The target is archease, a protein of eukaryotic origin.

Target sequence: MFIGGDTLEEAFEQVAMSMFGYMTEIDKVDILMSQDIEADGHDMLSLLFHFLDEFLYVFSAEPYFIAKKVKILSFDRENFKIKARGYGEIFDLDKHPQGTEVKAITYSNMQVHENEDKCELFVIIDI

Starting minibinder sequence: RNLGTVIVTVEFQADGRSYVLFLFFNDEDFDIDDDEDINRLIDRIFRFLEQFLRDRDEFVRLRITIRANGRVREFFLRFFRRFFRRRRR

Here is the predicted structure of the unmutated complex.
């Protein structure tokens, strides 16, 4: 059973959105466009790492996309692959205050715990 | 927002570097207005951070933001030697 399907997907989505909310004032971001990302790993921890890192990359590289909302489109648990869509806009210095820089996603004490009804996620970010 | 979803961010510093801990969990019984639930969550956060921080810093500042039940609570723990030692016991 895919108990964590909704819950694990929600956990990934919420952590990604929390990361963006930390990097800028998310209330000032409008949903004007979308950007798709794909991530893959060899286990659930590396999948989480790469998932967050892909979203960090789209914010850190031209054209500097800010995702206000994140939705996972597919979550392949057998092959550890994610397709996801970020909804937001391109970063604009006149509109979006610069927040805290995220330097790296870390594996330090990273935890993904999942059982039939519950999911728990810990991630430390280097800022 | 899912009623059972709890999202925590913890800003802290160690060895001159700044970090954020993101914690997600679901708990339909968690009540953000219940001080006992909050205290248990904060203690859990401290135990997790203690593993990351080890015993090298006696002076740690945390900004903890908890989002649950459609509400947000924020805590600033000002860590003098006395407080940090009590929390690490």
């Amino acid at each position: 059973m895919f108990i964590g399907g909704d819950t694990l997907e929600e956990a990934f989505e919420q952590v990604a959105m929390s990361m963006f909310g930390y990097m800028t004032e998310i209330d000032k971001v409008d949903i004007l466009m979308s950007q798709d990302i794909e991530a893959d790993g060899h286990d659930m921890l590396s999948l989480l790492f790469h998932f967050l890192d892909e979203f960090l990359y789209v914010f850190s590289a031209e054209p500097y996309f800010i995702a206000k909302k994140v939705k996972i489109l597919s979550f392949d648990r057998e092959n550890f692959k994610i397709k996801a869509r970020g909804y937001g806009e391109i970063f604009d210095l006149d509109k979006h205050p610069q927040g805290t820089e995220v330097k790296a996603i870390t594996y330090s004490n990273m935890q993904v715990h999942e059982n039939e009804d519950k999911c728990e996620l810990f991630v430390i970010i280097d800022i | 927002r899912n009623l059972g979803t709890v999202i925590v961010t913890v800003e802290f510093q160690a060895d001159g570097r700044s970090y954020v801990l993101f914690l997600f969990f679901n708990d339909e019984d968690f009540d953000i207005d219940d001080d006992e639930d909050i205290n248990r969550l904060i203690d859990r956060i401290f135990r997790f951070l203690e593993q990351f921080l080890r015993d090298r810093d006696e002076f740690v500042r945390l900004r903890i933001t908890i989002r649950a039940n459609g509400r947000v609570r924020e805590f600033f723990l000002r860590f003098f030697r006395r407080f940090f030692r009590r929390r690490r016991r």

Every structure and every effect on binding described here comes from computation rather than experiment.

True or false: L21M changes predicted binding to the target very little? False; predicted binding deteriorates sharply. L21 sits on the binder's second strand and packs against the target's F122 and I124. With methionine there, no reliable bound structure emerges, so the new contacts cannot be described. A longer, more flexible side chain may fit this hydrophobic patch poorly. The starting sequence remains the working design.

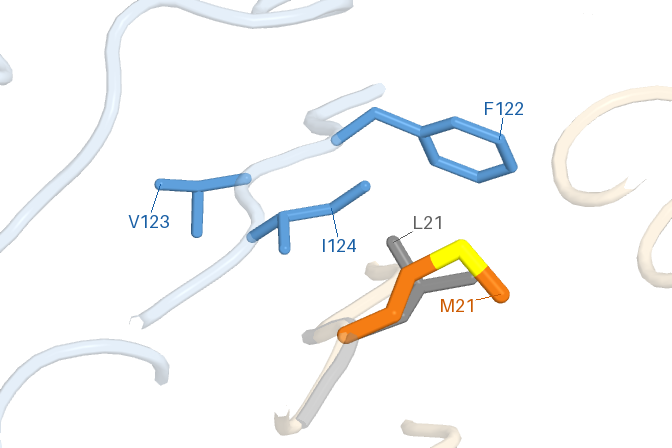
L21M beside target F122, V123 and I124, with the old side chain in gray, the new one in orange and the target's residues in blue. Only one of the repeated predictions is pictured each time, with dashes for its possible hydrogen bonds; some don't hold up in repeat predictions, and the text doesn't count them.

How does F24V affect the binder's predicted affinity for the target? It increases. On the second strand, F24 packs against E10, A11 and Q14 of a target helix. Valine touches target A11 and V15 instead and keeps the backbone hydrogen bond to target L21's counterpart across the sheet, L121, while binder F22 gains contact with target Y22. A small, branched side chain that favors strands probably fits beside this helix more comfortably than a ring does. F24V is carried into the working design.

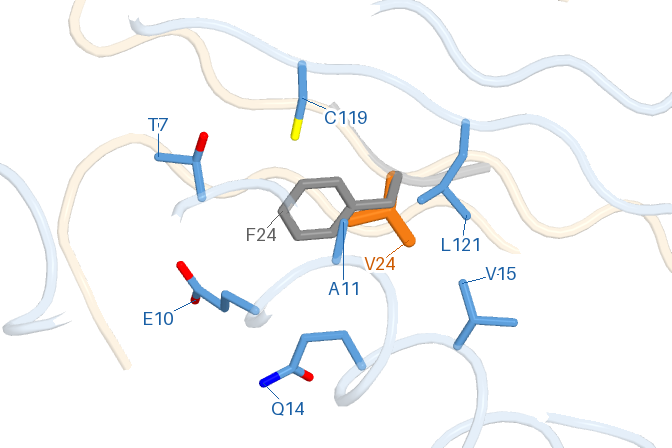
F24V with target E10, A11, Q14, V15 and L121.

Is predicted binding lower or higher after L23M? Lower. Leucine and methionine at this second-strand position both lie against target F122, so the contacts do not explain the decline. One possibility is that the flexible methionine costs more to hold in place while reaching nothing new. L23 stays.

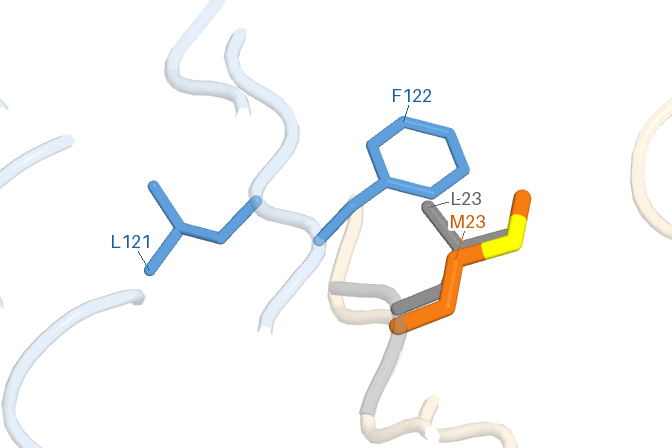
L23M next to target L121 and F122.

What consequence does L21I have for modelled binding? It becomes much weaker. Isoleucine still packs against target F122 and I124, but the interface shifts around it. Binder F22 loses target Y22 and binder F52 loses target N109, while binder N2 and L23 pick up target E10 and E120, respectively. Together with the methionine trial, this suggests that the site depends on leucine's particular shape as well as its hydrophobicity. The working design keeps L21.

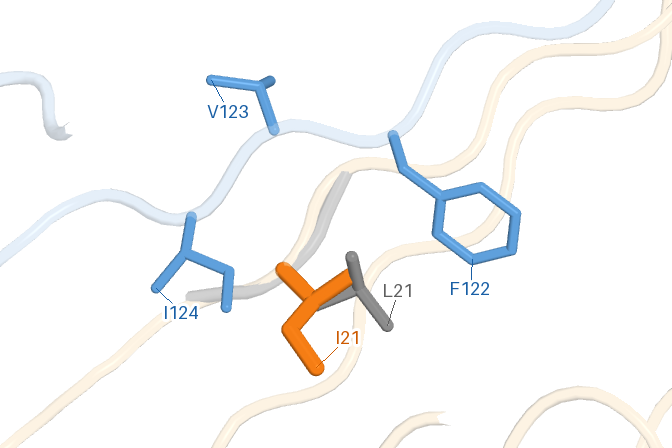
L21I against target F122, V123 and I124.

Suppose F48A is introduced: what happens to predicted binding? It decreases greatly. F48 projects from the binder's first helix onto target N109, Q111, F122 and I124, whereas alanine reaches only F122. Binder F52 trades its packing on target N109 for a hydrogen bond involving the backbone, and binder L23 gains target E120. Removing the ring probably leaves a gap over the target's sheet that these adjustments cannot fill. F48 is retained.

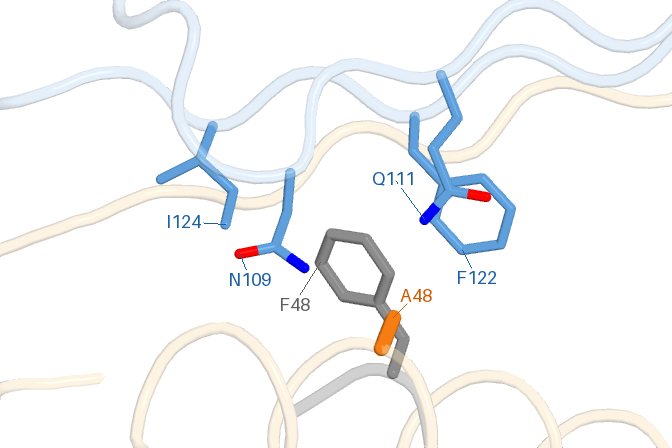
F48A with target N109, Q111, F122 and I124.

True or false: compared with the working design, E28V makes little difference to predicted binding? False; it deteriorates markedly. Neither glutamate nor valine at this binder loop position makes lasting contact with the target. Elsewhere, binder T5 loses its hydrogen bond to target E10 and binder I7 comes away from target Q14, although binder F25 gains target F122 and binder N26 bonds to the backbone of target T7. The effect seems indirect, perhaps because an altered loop shifts the binder's first strand. The mutation is dropped.

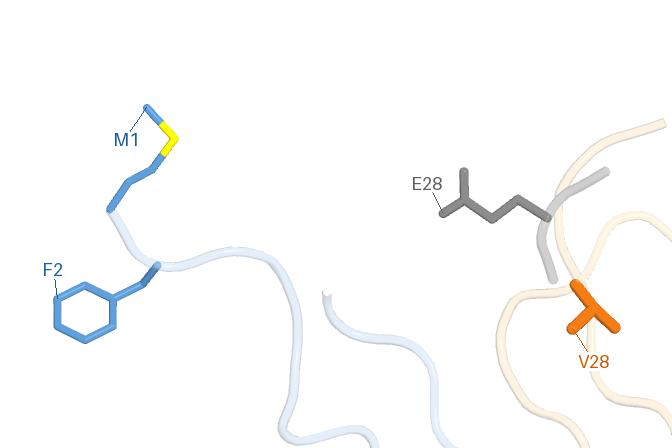
E28V shown with target M1 and F2.

What is the effect of L3M on computed affinity? There is no discernible effect. Position 3 lies in a loop near the binder's N-terminus, and neither side chain engages the target steadily. Exchanging similar hydrophobic residues here plausibly leaves the interface undisturbed. The working design stays as it is.

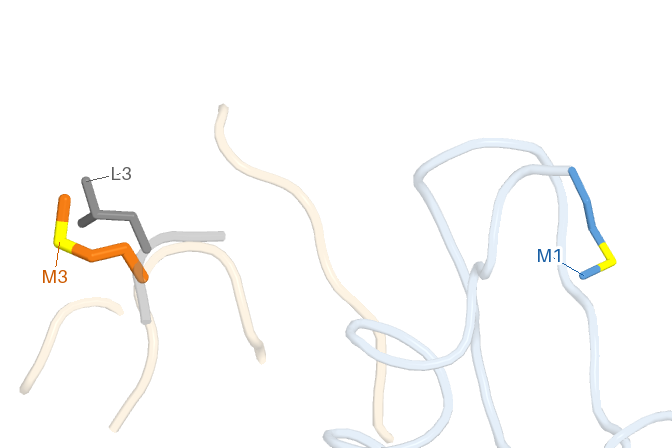
L3M shown with target M1.

Is modelled binding lower or higher after F25Y? Neither; it is essentially the same. Both rings pack against target E120 from the binder's second strand, and the added hydroxyl finds no new partner on the target. Binder F22 loses contact with target Y22, at no evident cost. Position 25 appears to accept either ring, and F25 is kept.

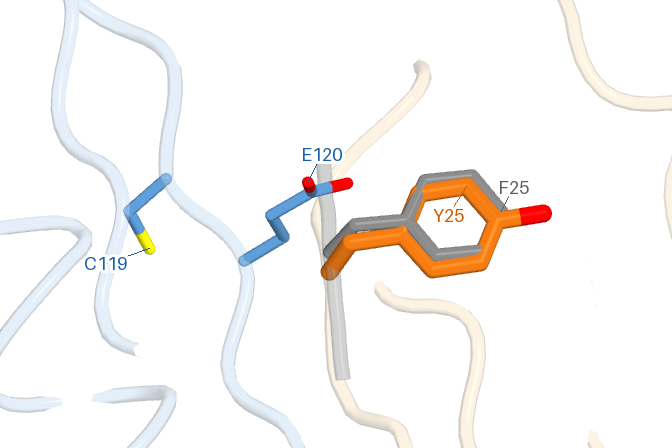
F25Y beside target C119 and E120.

What consequence does Q51N have for predicted binding? Essentially none. From the binder's first helix, Q51 only grazes target N109 and Q111, and the shorter asparagine grazes just N109. Binder Y19 also stops packing against target D126. Shortening an amide at the fringe of the interface probably gives up little. Q51 stays in the working design.

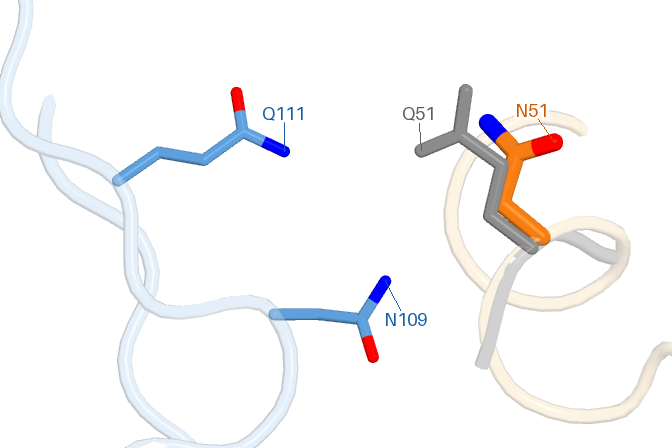
Q51N near target N109 and Q111.

If T9N is introduced, what happens to predicted binding? It increases. On the binder's first strand, T9 packs against target Y22, while asparagine only brushes target S18 and Y22. These light contacts do not account for the gain, although an amide could suit a site lined by the hydroxyl groups of serine and tyrosine. T9N joins F24V in the working design.

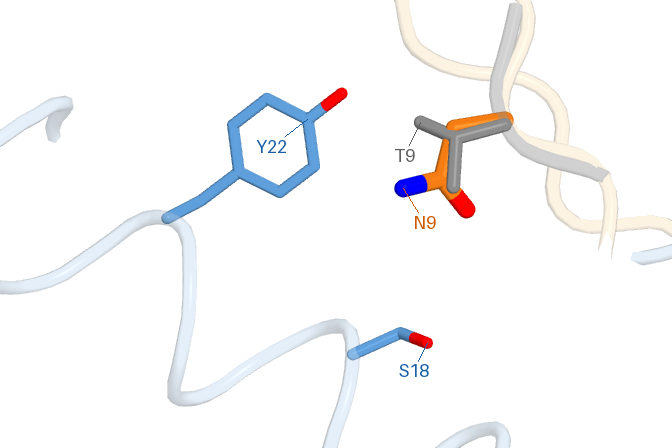
T9N with target S18 and Y22.

True or false: F48L leaves predicted binding nearly unchanged? False; it deteriorates severely. In the working design, F48 covers target N109, F122 and I124, but leucine retains only F122, and binder F52 loses target N109 too. Binder N9 gains a hydrogen bond to target Y22 and binder R44 packs against target E120, without making up the difference. Since alanine gives a similar result, the site seems to need the reach and broad face of the ring. F48 stays.

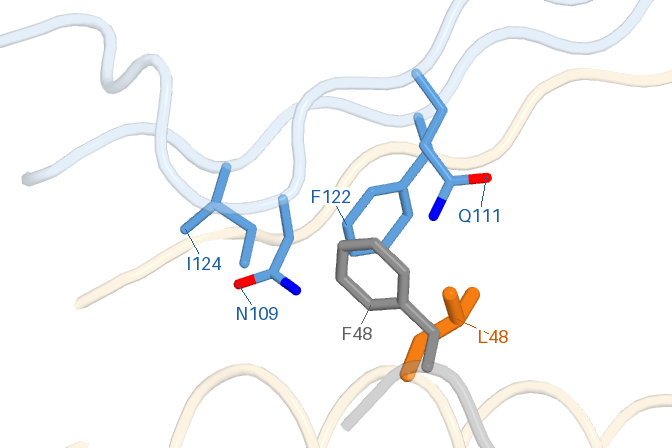
F48L with target N109, Q111, F122 and I124.

How does F25M affect modelled affinity? It decreases. Methionine packs against target E120 just as phenylalanine does, and binder V24 and F48 even gain contact with target Q14 and Q111, respectively. The contacts therefore offer no clear explanation. Because tyrosine is tolerated here, a rigid, flat ring may suit the position better than a flexible chain. The working design keeps F25.

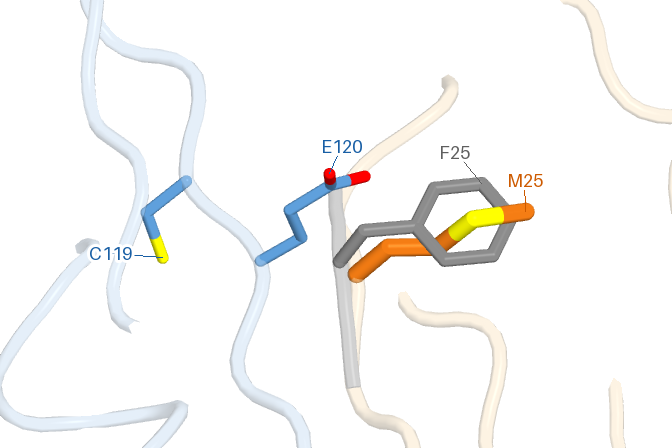
F25M beside target C119 and E120.

Is predicted binding lower or higher after L23V? Neither; it is about the same. Valine preserves the packing against target F122, and binder F48 adds contact with target Q111. With leucine and valine comparable and methionine less favorable, position 23 seems to prefer a branched hydrophobic side chain without being strict about its size. L23 is left in place.

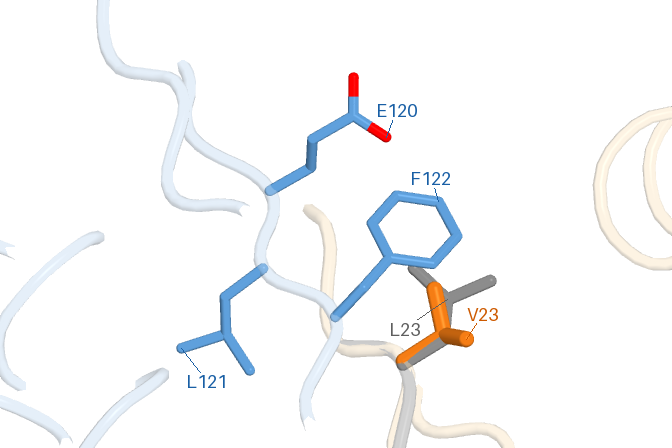
L23V with target E120, L121 and F122.

What consequence does F22R have for predicted binding? It becomes far weaker. Binder F22, in the middle of the second strand, nestles among target V15, S18, M19, Y22, V123 and I125, and its backbone hydrogen-bonds to V123. The arginine variant yields no trustworthy model of the complex. Burying a charge in this largely hydrophobic groove between helix and strand is probably too costly. The mutation is not carried forward.

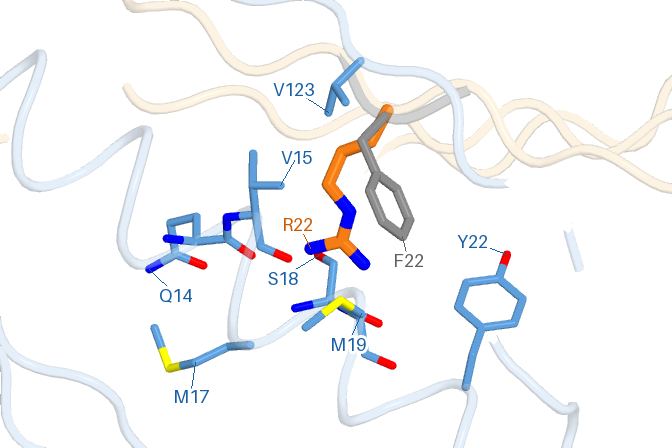
F22R laid onto the earlier design's pose, with target V15, S18, M19, Y22 and V123.

Suppose Y19D is introduced: what happens to computed binding? It decreases steeply. Y19, on the binder's second strand, packs against target I124 and D126. Aspartate still touches I124 but places its negative charge close to that of D126. Repulsion and the loss of the ring's surface are both likely to contribute, outweighing a new contact between binder V24 and target Q14. Y19 is retained.

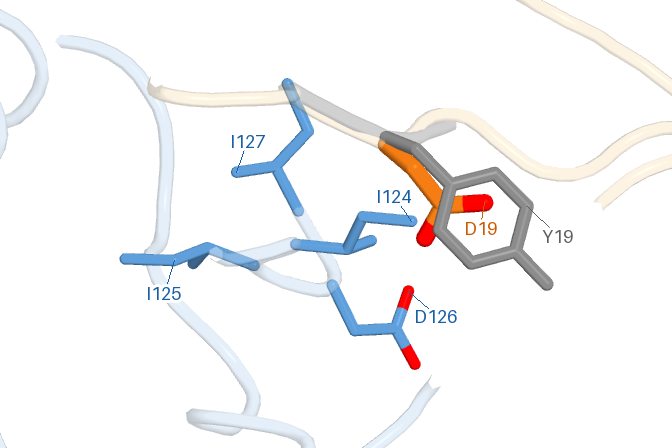
Y19D with target I124, I125, D126 and I127.

True or false: S18N changes predicted binding very little? True. At this second-strand position, serine and asparagine both pack against the target's terminal I127 and form a backbone hydrogen bond with it. That bond needs no particular side chain, which may be why either small polar residue serves. The working design keeps its serine.

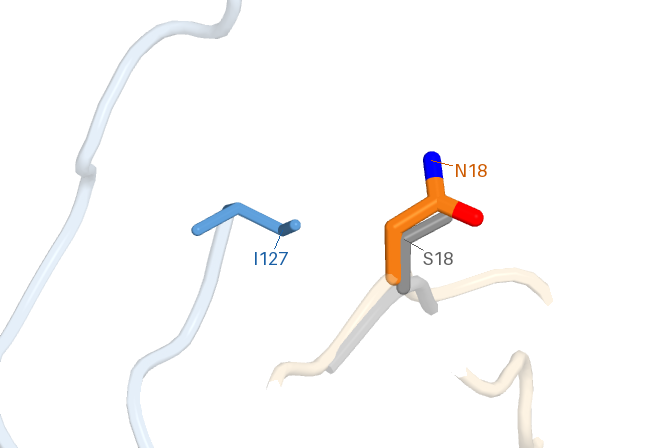
S18N next to target I127.

What is the effect of F22L on predicted affinity? It increases. Leucine keeps the packing against target V15, S18, M19, Y22 and I125. It gives up the ring's packing on target V123 but preserves the backbone hydrogen bond there. Binder F12 now reaches target I124, and binder V24 reaches target Q14. Unlike arginine, leucine keeps the groove hydrophobic, and its smaller size may let the surrounding residues settle closer. F22L enters the working design.

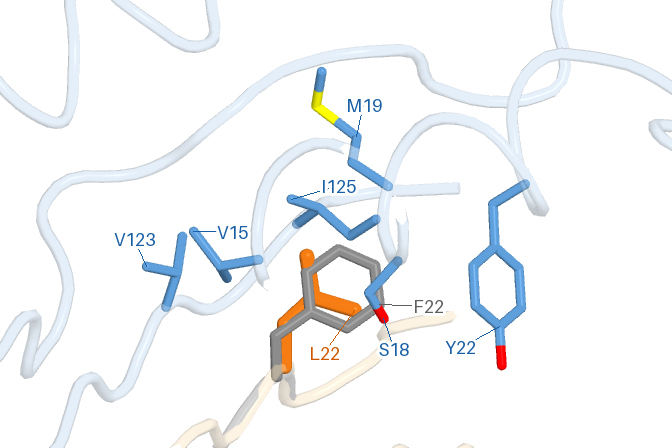
F22L among target V15, S18, M19, Y22, V123 and I125.

Is modelled binding lower or higher after N9F? Much lower. In the current working design, N9 hydrogen-bonds to target S18 and packs against target Y22. Phenylalanine touches both but cannot make that bond. Binder T5 also loses its hydrogen bond to target E10, and binder V20 and L22 lose target I125 and V15, respectively. The bulky ring probably pushes the binder away from a site better suited to a small polar residue. N9 stays.

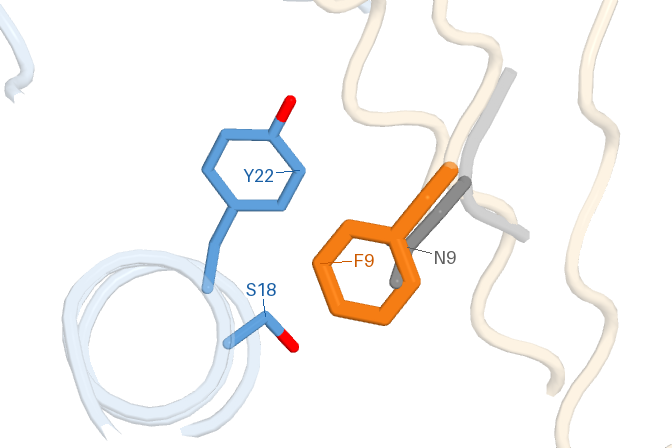
N9F with target S18 and Y22.

The best design overall carries T9N/F22L/F24V, has a confidently modelled interface and is predicted to bind far better than the starting design.

Its sequence is: RNLGTVIVNVEFQADGRSYVLLLVFNDEDFDIDDDEDINRLIDRIFRFLEQFLRDRDEFVRLRITIRANGRVREFFLRFFRRFFRRRRR

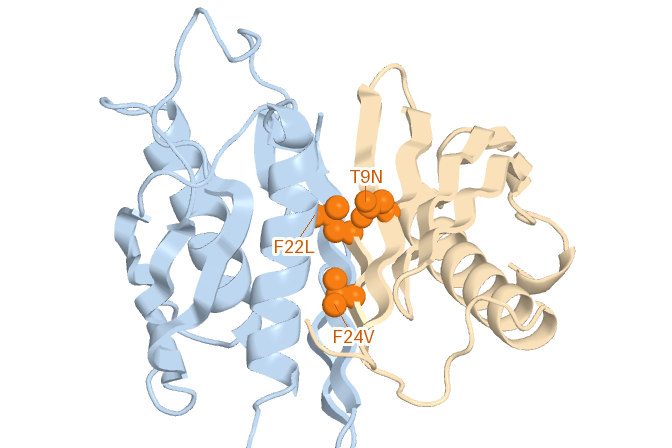
The whole final complex, with the target in pale blue, the binder in pale orange and the side chains that differ from the start as orange spheres.

For this target, the predictions favor a binder strand that extends the target's sheet, with the backbones of binder S18, V20, L22, V24 and N26 pairing with target I127, I125, V123, L121 and C119. On the side facing the target helix, they favor modest hydrophobic residues over phenylalanine: leucine at binder position 22 and valine at 24. Nearby, binder position 9 does best with asparagine, whose amide can bond to target S18.

On the other face, over target F122 and I124, the predictions favor leucine specifically at binder position 21, leucine or valine at 23, and phenylalanine at 48. They also favor tyrosine at 19 and an aromatic ring at 25. Binder R17 and R44 form salt bridges with target D126 and E120, binder T5 and E11 hydrogen-bond to target E10 and Y22, and binder F52 covers target S108, N109 and I124, though none of these binder residues is varied in the trials. Binder positions 3, 18 and 51 tolerate the conservative changes tried.

The predictions advise against arginine in the groove at binder position 22, aspartate at 19 beside target D126, a bulky ring at 9, a smaller side chain at 48, isoleucine at 21, and methionine at 21, 23 or 25. They also favor keeping binder E28 over valine, even though that loop residue has no lasting contact with the target.